Student: The target is Mediator complex subunit 10 from Pseudomonadota, possibly just one domain of it: MIERDDVDKLERLIGQLDAVFLEIEKLSKKTPNDAVNAFKLNFVNGILNDCNDFLGELYKPFESFNDFNADDLPSNSDVSFIMKQYMQATEKYRSDNIHISIGNWYYNLPEGEGSVAAAPPAKITKK

The starting design is a 65-residue minibinder: LNPNTPMDRENYEDLKEFLAGVGRAISLPEEKHRLSPRLQKKLAMVREWFREEQAILEEMYRRSQ

Structure prediction before any mutation:
């Protein structure tokens, strides 16, 4: 069960992850082994910490990792990998809190909170 | 981002270029104007957050001058 305000927070976090991941992925392709500076890491860590707080122990992607430490000199590829795991974790949380009704997807809201349309679950495609 | 954190010009320009890239990624959502009202609201929330982060970056640099 997910409350209406939590739907907004979840959707915002997914959008933040997606937008920043696209830019990190570009850097990872150009200079995968370059260390990410502390200011850029702090920007990314803000999103990751918000995700950890939202997802909780059941859904956060890592037990012992919470955010990057600049002293570890994480690379663009390290950041890309970690962000992808958070994107998968937030999609798992989202997918567990939606249902289909008469051909449309909706969030699983408590009684009396109305209806909020949801995107279908992300499909996993393998060959 | 924290507006009280000082930063030099090199780090400012690097982060500004990075955020410019993030901004371009958010601009693509306008091509999907036929998306559901829910997705349109999601994009609006992300763009509002992004504008706030850009403002914080500028304030961080201004305070470091």
């Amino acid at each position: 069960m997910i409350e209406r305000d939590d739907v907004d927070k979840l959707e915002r976090l997914i959008g933040q992850l997606d937008a920043v991941f696209l830019e990190i992925e570009k850097l990872s392709k150009k200079t995968p082994n370059d260390a990410v500076n502390a200011f850029k890491l702090n920007f990314v860590n803000g999103i990751l910490n918000d995700c950890n707080d939202f997802l909780g122990e059941l859904y956060k992607p890592f037990e012992s990792f919470n955010d990057f430490n600049a002293d570890d000199l994480p690379s663009n590829s390290d950041v890309s990998f970690i962000m992808k795991q958070y994107m998968q974790a937030t999609e798992k949380y989202r997918s567990d809190n939606i249902h289909i009704s008469i051909g449309n997807w909706y969030y699983n809201l408590p009684e009396g909170e109305g209806s909020v349309a949801a995107a279908p679950p992300a499909k996993i495609t393998k060959k | 981002l924290n507006p009280n954190t000082p930063m030099d010009r090199e780090n400012y320009e690097d982060l500004k270029e990075f955020l410019a890239g993030v901004g371009r990624a958010i601009s693509l959502p306008e091509e999907k104007h036929r998306l559901s009202p829910r997705l349109q609201k999601k994009l609006a929330m992300v763009r509002e957050w992004f504008r706030e982060e850009q403002a914080i970056l500028e304030e961080m640099y201004r305070r470091s001058q």

Where do they meet?

Tutor: Two binder helices lie against a mostly helical site. The target offers a hydrophobic patch around F39 and F43, small residues at G15 and A19, and a charged stretch with D8, E11 and R12. All structures and outcomes here are computed predictions, with no binding measured.

Student: Each step builds on the best design so far. Binder K42 rests against target E11. With K42->R, should we expect improvement?

Tutor: Yes, improvement is expected, and the substitution is kept. Arginine forms a salt bridge with target E11 and also reaches I14 and G15, while binder R38 gains contact with E11. Its longer reach and broad charged tip probably suit this spot.

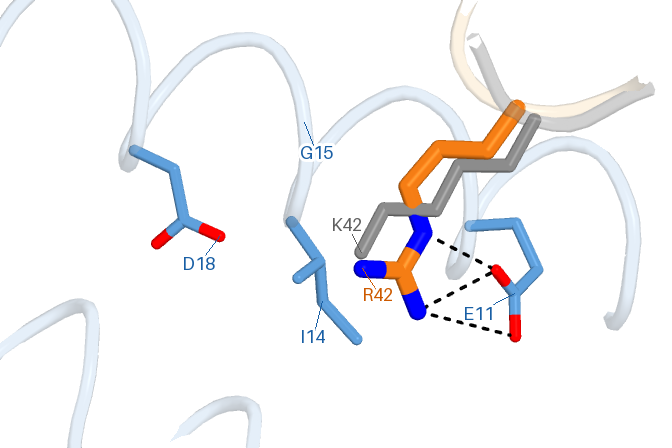
K42->R beside target E11, I14, G15 and D18, with the old side chain gray, the new one orange and target residues blue. Each close-up shows one of several predicted models, with close polar atoms joined by dashes; the description keeps to bonds found in a majority of the models.

Student: Binder E13 has no steady target contact. What is the expected effect of E13->L?

Tutor: Essentially none, so E13 stays. Leucine finds no lasting partner either, which suggests the position lies outside the interface.

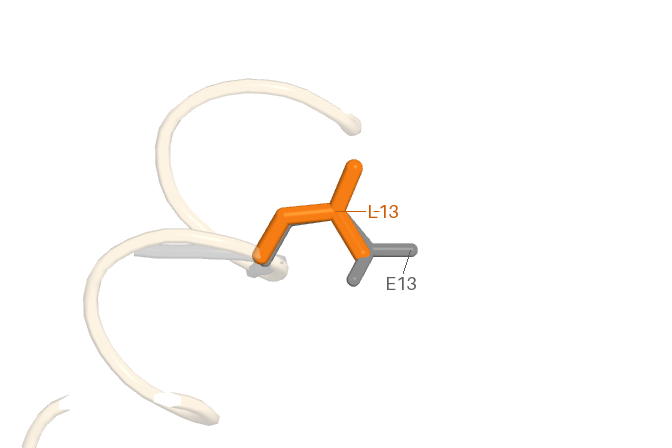
E13->L, with no target residue near enough to draw.

Student: Binder R38 forms a salt bridge with target D8 and touches E11. Is R38->A a help, a hindrance or neither?

Tutor: Neither, by prediction, and it is not kept. Alanine gives up those contacts and touches target A118, so the salt bridge seems dispensable.

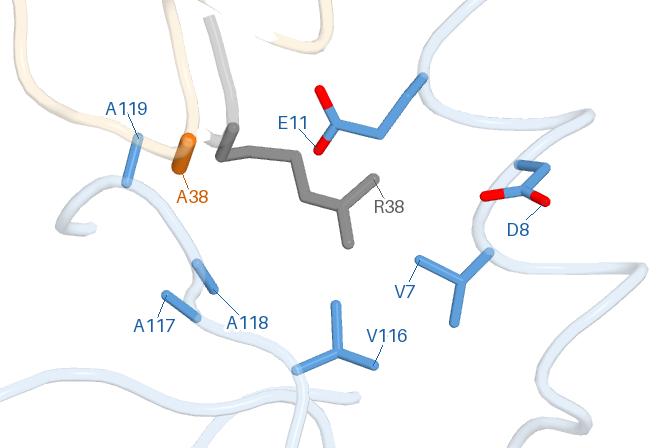
R38->A near target D8, E11 and V116 to A119.

Student: Binder E53 lies against target F43. If we make E53->L, do we lose affinity?

Tutor: Yes, predicted affinity falls sharply, so E53 stays. Leucine still touches F43. Elsewhere, binder F18 loses target V20, and binder R38 gains a hydrogen bond to the backbone of target A117. These contacts don't explain so large a decline.

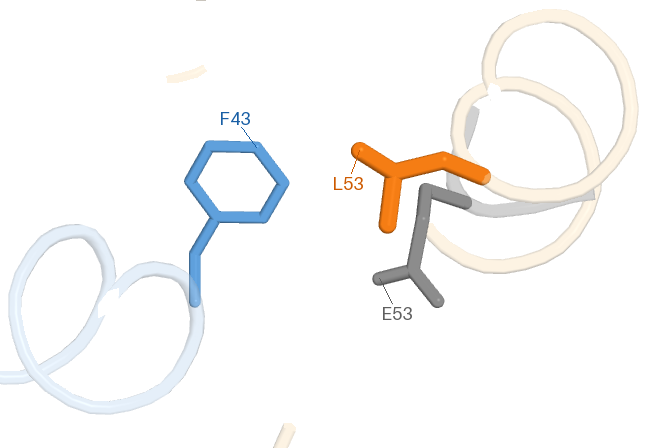
E53->L beside target F43.

Student: Binder F18 nestles among target V20, E23, I24, L27, K40 and F43. Is binding lower or higher after F18->L?

Tutor: Lower, as modelled, so F18 remains. Leucine no longer reaches target V20 or L27. The larger aromatic ring probably fills this space better.

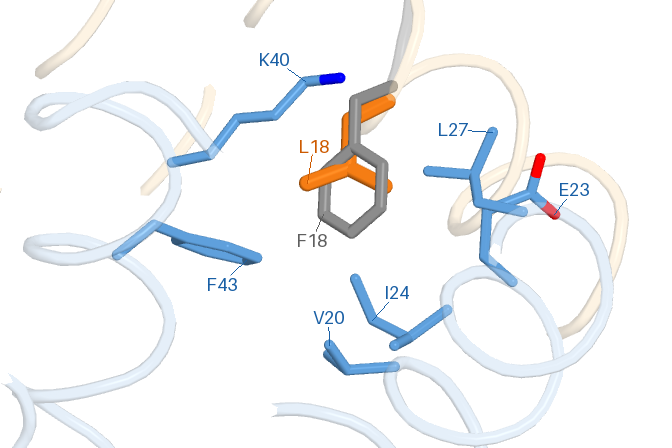
F18->L among target V20, E23, I24, L27, K40 and F43.

Student: Binder D14 makes a hydrogen bond to target N37 and a salt bridge with K40. Should D14->A improve the binder?

Tutor: No, expect no meaningful change, and we keep D14. Alanine only grazes those partners, while binder N11 gains a hydrogen bond to target N37. That may compensate, or the original bonds may be worth little in competition with water.

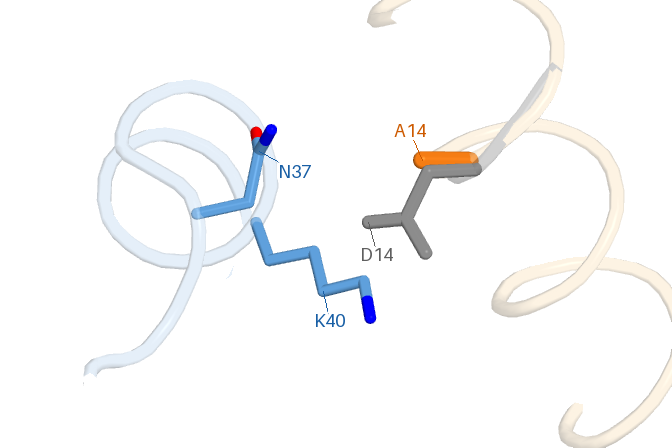
D14->A beside target N37 and K40.

Student: Binder M45 lies against target D8 and R12. What should M45->R do?

Tutor: It is expected to diminish binding and is dropped. Arginine keeps both contacts and adds a salt bridge with D8, while binder L15 loses target F39. Placing a positive charge beside target R12 may cost more than the bridge returns.

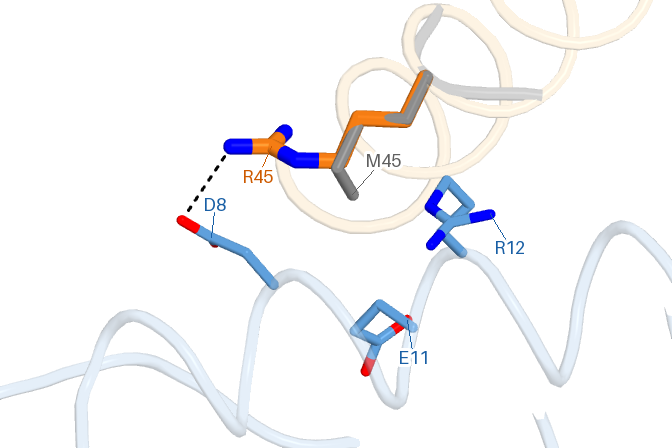
M45->R beside target D8, E11 and R12.

Student: Binder V46 now touches target G15 and Q16. What is your verdict on V46->I?

Tutor: A predicted hindrance, so valine stays. Isoleucine touches target R12 and G15, but not Q16. Glycine lets a neighbouring helix approach closely, which may leave little room for an extra methyl group.

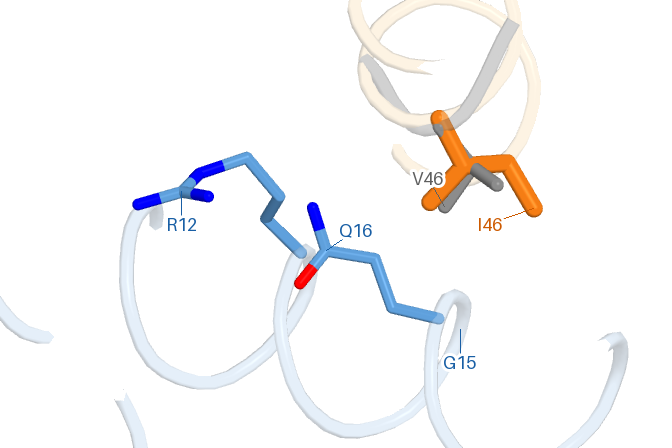
V46->I against target R12, G15 and Q16.

Student: Back to binder D14, with its bonds to target N37 and K40. Does D14->W cost affinity?

Tutor: Yes, the predicted loss is large, and D14 stays. Tryptophan hardly meets either partner, and binder L15 loses target F39. Alanine gives up the same polar bonds harmlessly, so bulk is the likelier problem, though the contacts don't show how.

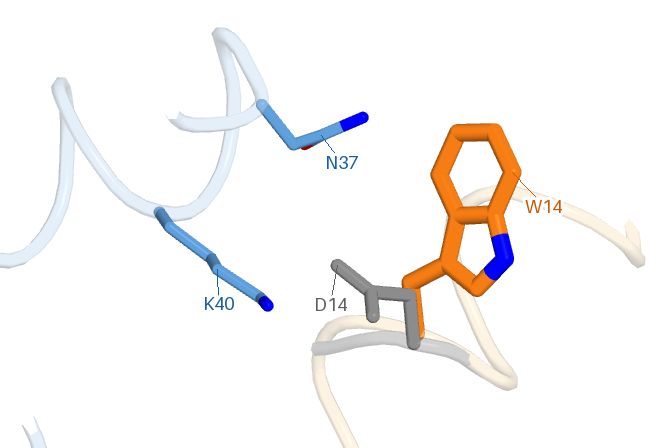
D14->W beside target N37 and K40.

Student: Binder R42 pairs with target E11 and touches I14 and G15. Is binding lower or higher after R42->F?

Tutor: Much lower, by prediction, so arginine remains. The ring touches target D8 and E11 but misses I14 and G15, and the salt bridge is gone. An uncharged ring is probably a poor partner for these acids.

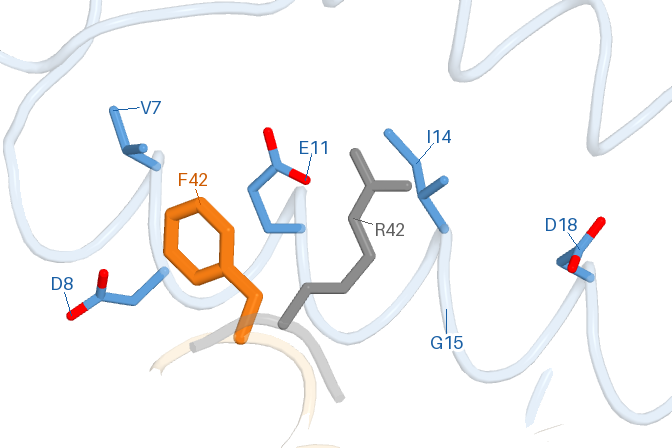
R42->F near target D8, E11, I14 and G15.

Student: Binder M7, in a loop, leans on target F39. Should we expect a gain from M7->I?

Tutor: Yes, a gain is expected, and this becomes the best design so far. Isoleucine touches the same ring, while binder T5 loses target F39 and binder F18 loses target V20. The contacts alone don't explain the gain, but a stiffer, branched side chain may settle better against the ring.

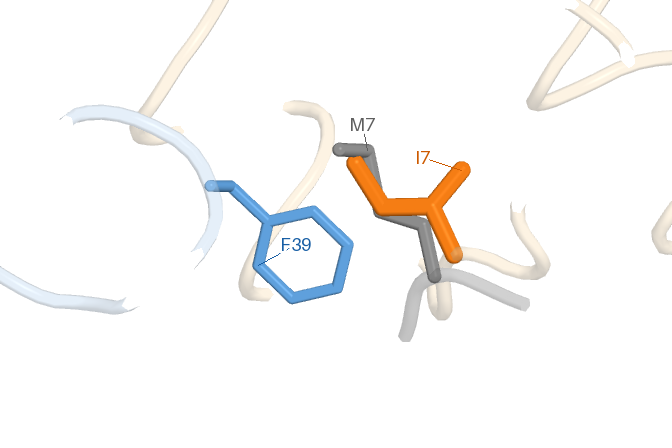
M7->I beside target F39.

Student: Binder R42 still meets target E11, I14 and G15. In short, what effect is expected from R42->Y?

Tutor: Weaker binding is expected, so it is set aside. Tyrosine touches only target E11, with no salt bridge. As with phenylalanine, the lost charge and contacts are the likely cause.

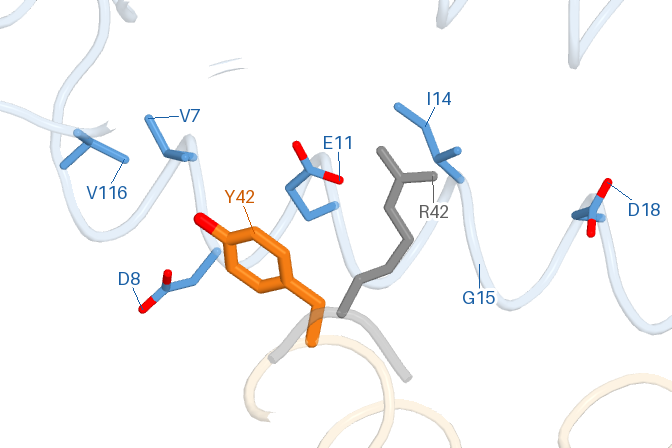
R42->Y near target D8, E11, I14 and G15.

Student: Binder R38 still pairs with target D8 and touches E11. Does R38->P help or hinder?

Tutor: Neither, as modelled, so R38 stays. Proline lies against target loop residues A117 and A118, and binder L39 reaches target A119. Proline often disrupts helices, but this position seems tolerant, as it is of alanine.

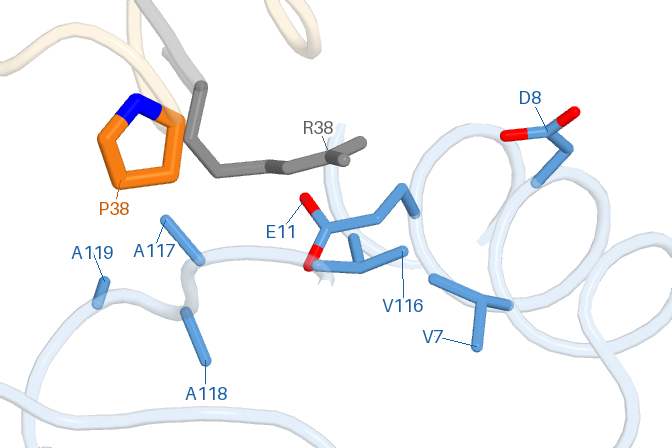
R38->P near target D8, E11 and V116 to A119.

Student: R42->K restores the binder's starting lysine where arginine meets target E11, I14 and G15. Do we lose affinity?

Tutor: Yes, computed affinity falls, and arginine is retained. Lysine touches only E11 and makes no salt bridge. Positive charge alone seems insufficient without arginine's reach and shape.

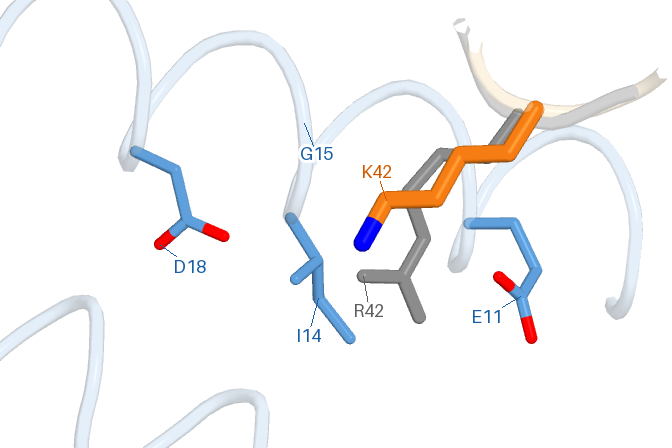
R42->K beside target E11, I14, G15 and D18.

Student: Binder L19 sits against target F43. Is binding lower or higher with L19->M?

Tutor: Essentially the same in the prediction, so L19 stays. Methionine also meets F43, and a few contacts shift elsewhere. Either hydrophobic side chain appears adequate.

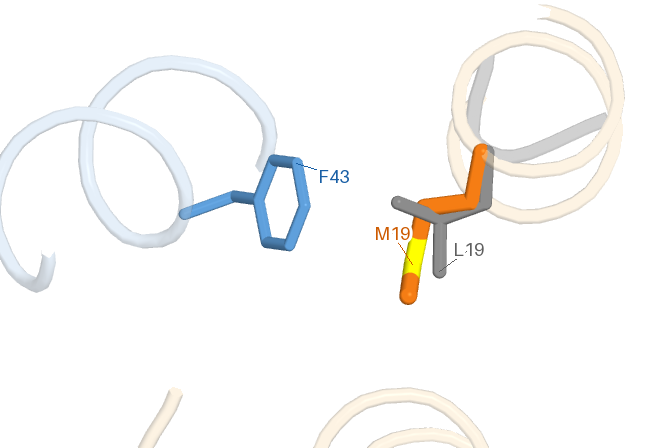
L19->M beside target F43.

Student: Binder M60 touches target F39. Should M60->Y bring an improvement?

Tutor: No, expect little change, and methionine remains. Tyrosine keeps the F39 contact, so pairing two rings apparently adds nothing here.

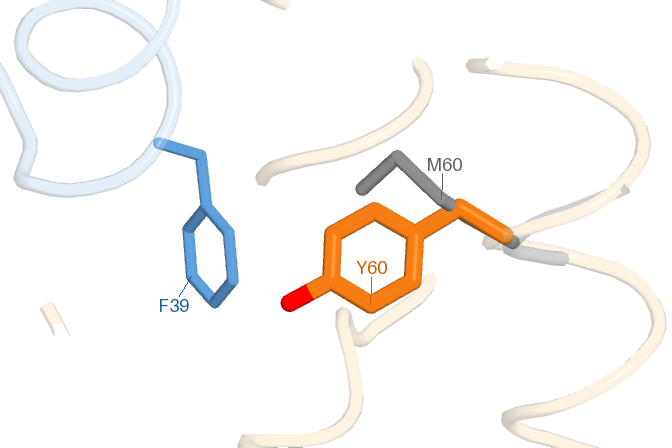
M60->Y beside target F39.

Student: Binder P29, in the first helix, has no steady target contact. What is the expected effect of P29->L?

Tutor: It is expected to enhance binding and joins the best design so far. Leucine reaches target D18, A19 and L22. Other contacts rearrange: binder R38 and L39 gain target A117 and A119 respectively, while binder K41 loses its salt bridge with target D8. Covering more hydrophobic surface probably helps, and replacing proline may also steady the helix.

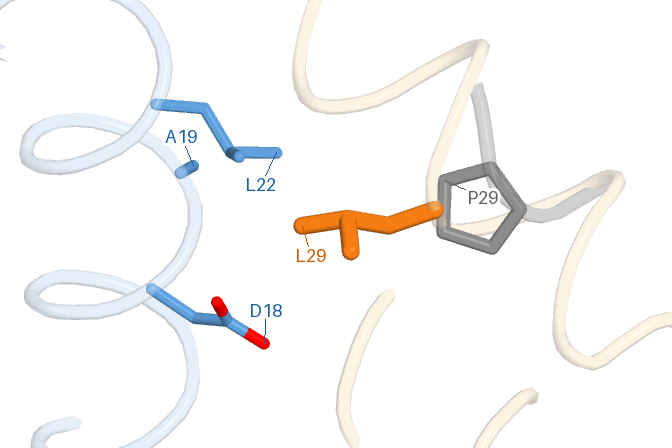
P29->L beside target D18, A19 and L22.

Student: Binder D14 still bonds with target N37 and K40. Is D14->S a help or a hindrance?

Tutor: Neither is predicted, so D14 stays. Serine keeps the hydrogen bond to N37 without the salt bridge, again suggesting that the charge is optional.

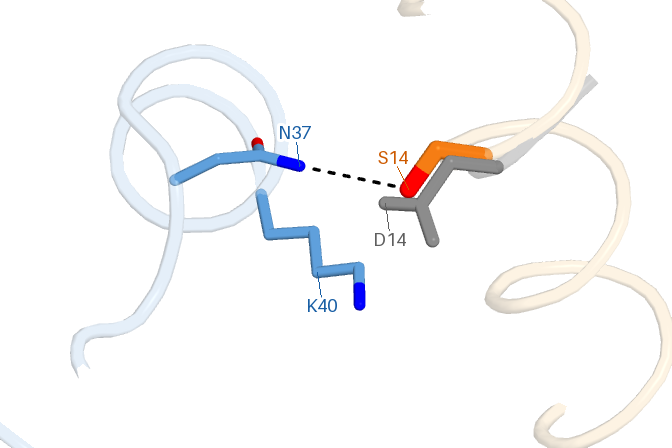
D14->S beside target N37 and K40.

Student: Binder L28 has no lasting contact with the target. Do we lose affinity with L28->Y?

Tutor: No, predicted affinity holds, but with no gain we keep leucine. Tyrosine reaches target L22, perhaps adding little because binder A25 and L29 already touch it.

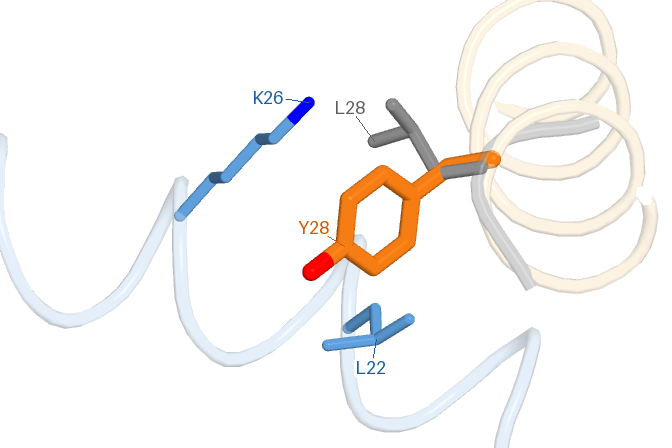
L28->Y beside target L22 and K26.

Student: Which design is best overall?

Tutor: The one carrying M7->I, P29->L and K42->R. It ranks far above the start, with a confidently predicted interface: LNPNTPIDRENYEDLKEFLAGVGRAISLLEEKHRLSPRLQKRLAMVREWFREEQAILEEMYRRSQ

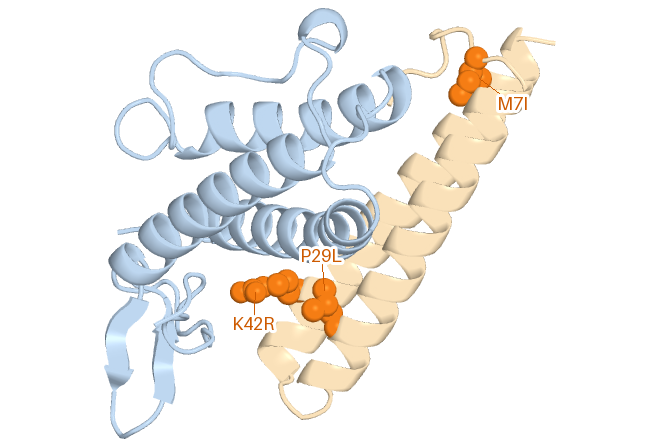
The final complex, with the target pale blue, the binder pale orange and side chains that differ from the start as orange spheres.

Student: What does this target want from a binder?

Tutor: The predictions favor arginine at binder position 42, against target E11, I14 and G15. They also favor well-fitted hydrophobic side chains: isoleucine at 7 on target F39, phenylalanine at 18 among target I24, L27 and F43, and leucine at 29 over target A19 and L22. In the binder's second helix, they prefer methionine at 45, compact valine at 46 and glutamate at 53, though each faces only one alternative. Binder V22 and W49 also sit in the interface, but their importance is untested.

Binder positions 13, 19, 28, 38 and 60 tolerate the substitutions tried, and 14 accepts small residues. The predictions argue most strongly against tryptophan at 14, phenylalanine at 42 and leucine at 53. They also disfavor lysine or tyrosine at 42, leucine at 18, isoleucine at 46 and arginine at 45, even though that arginine adds a salt bridge.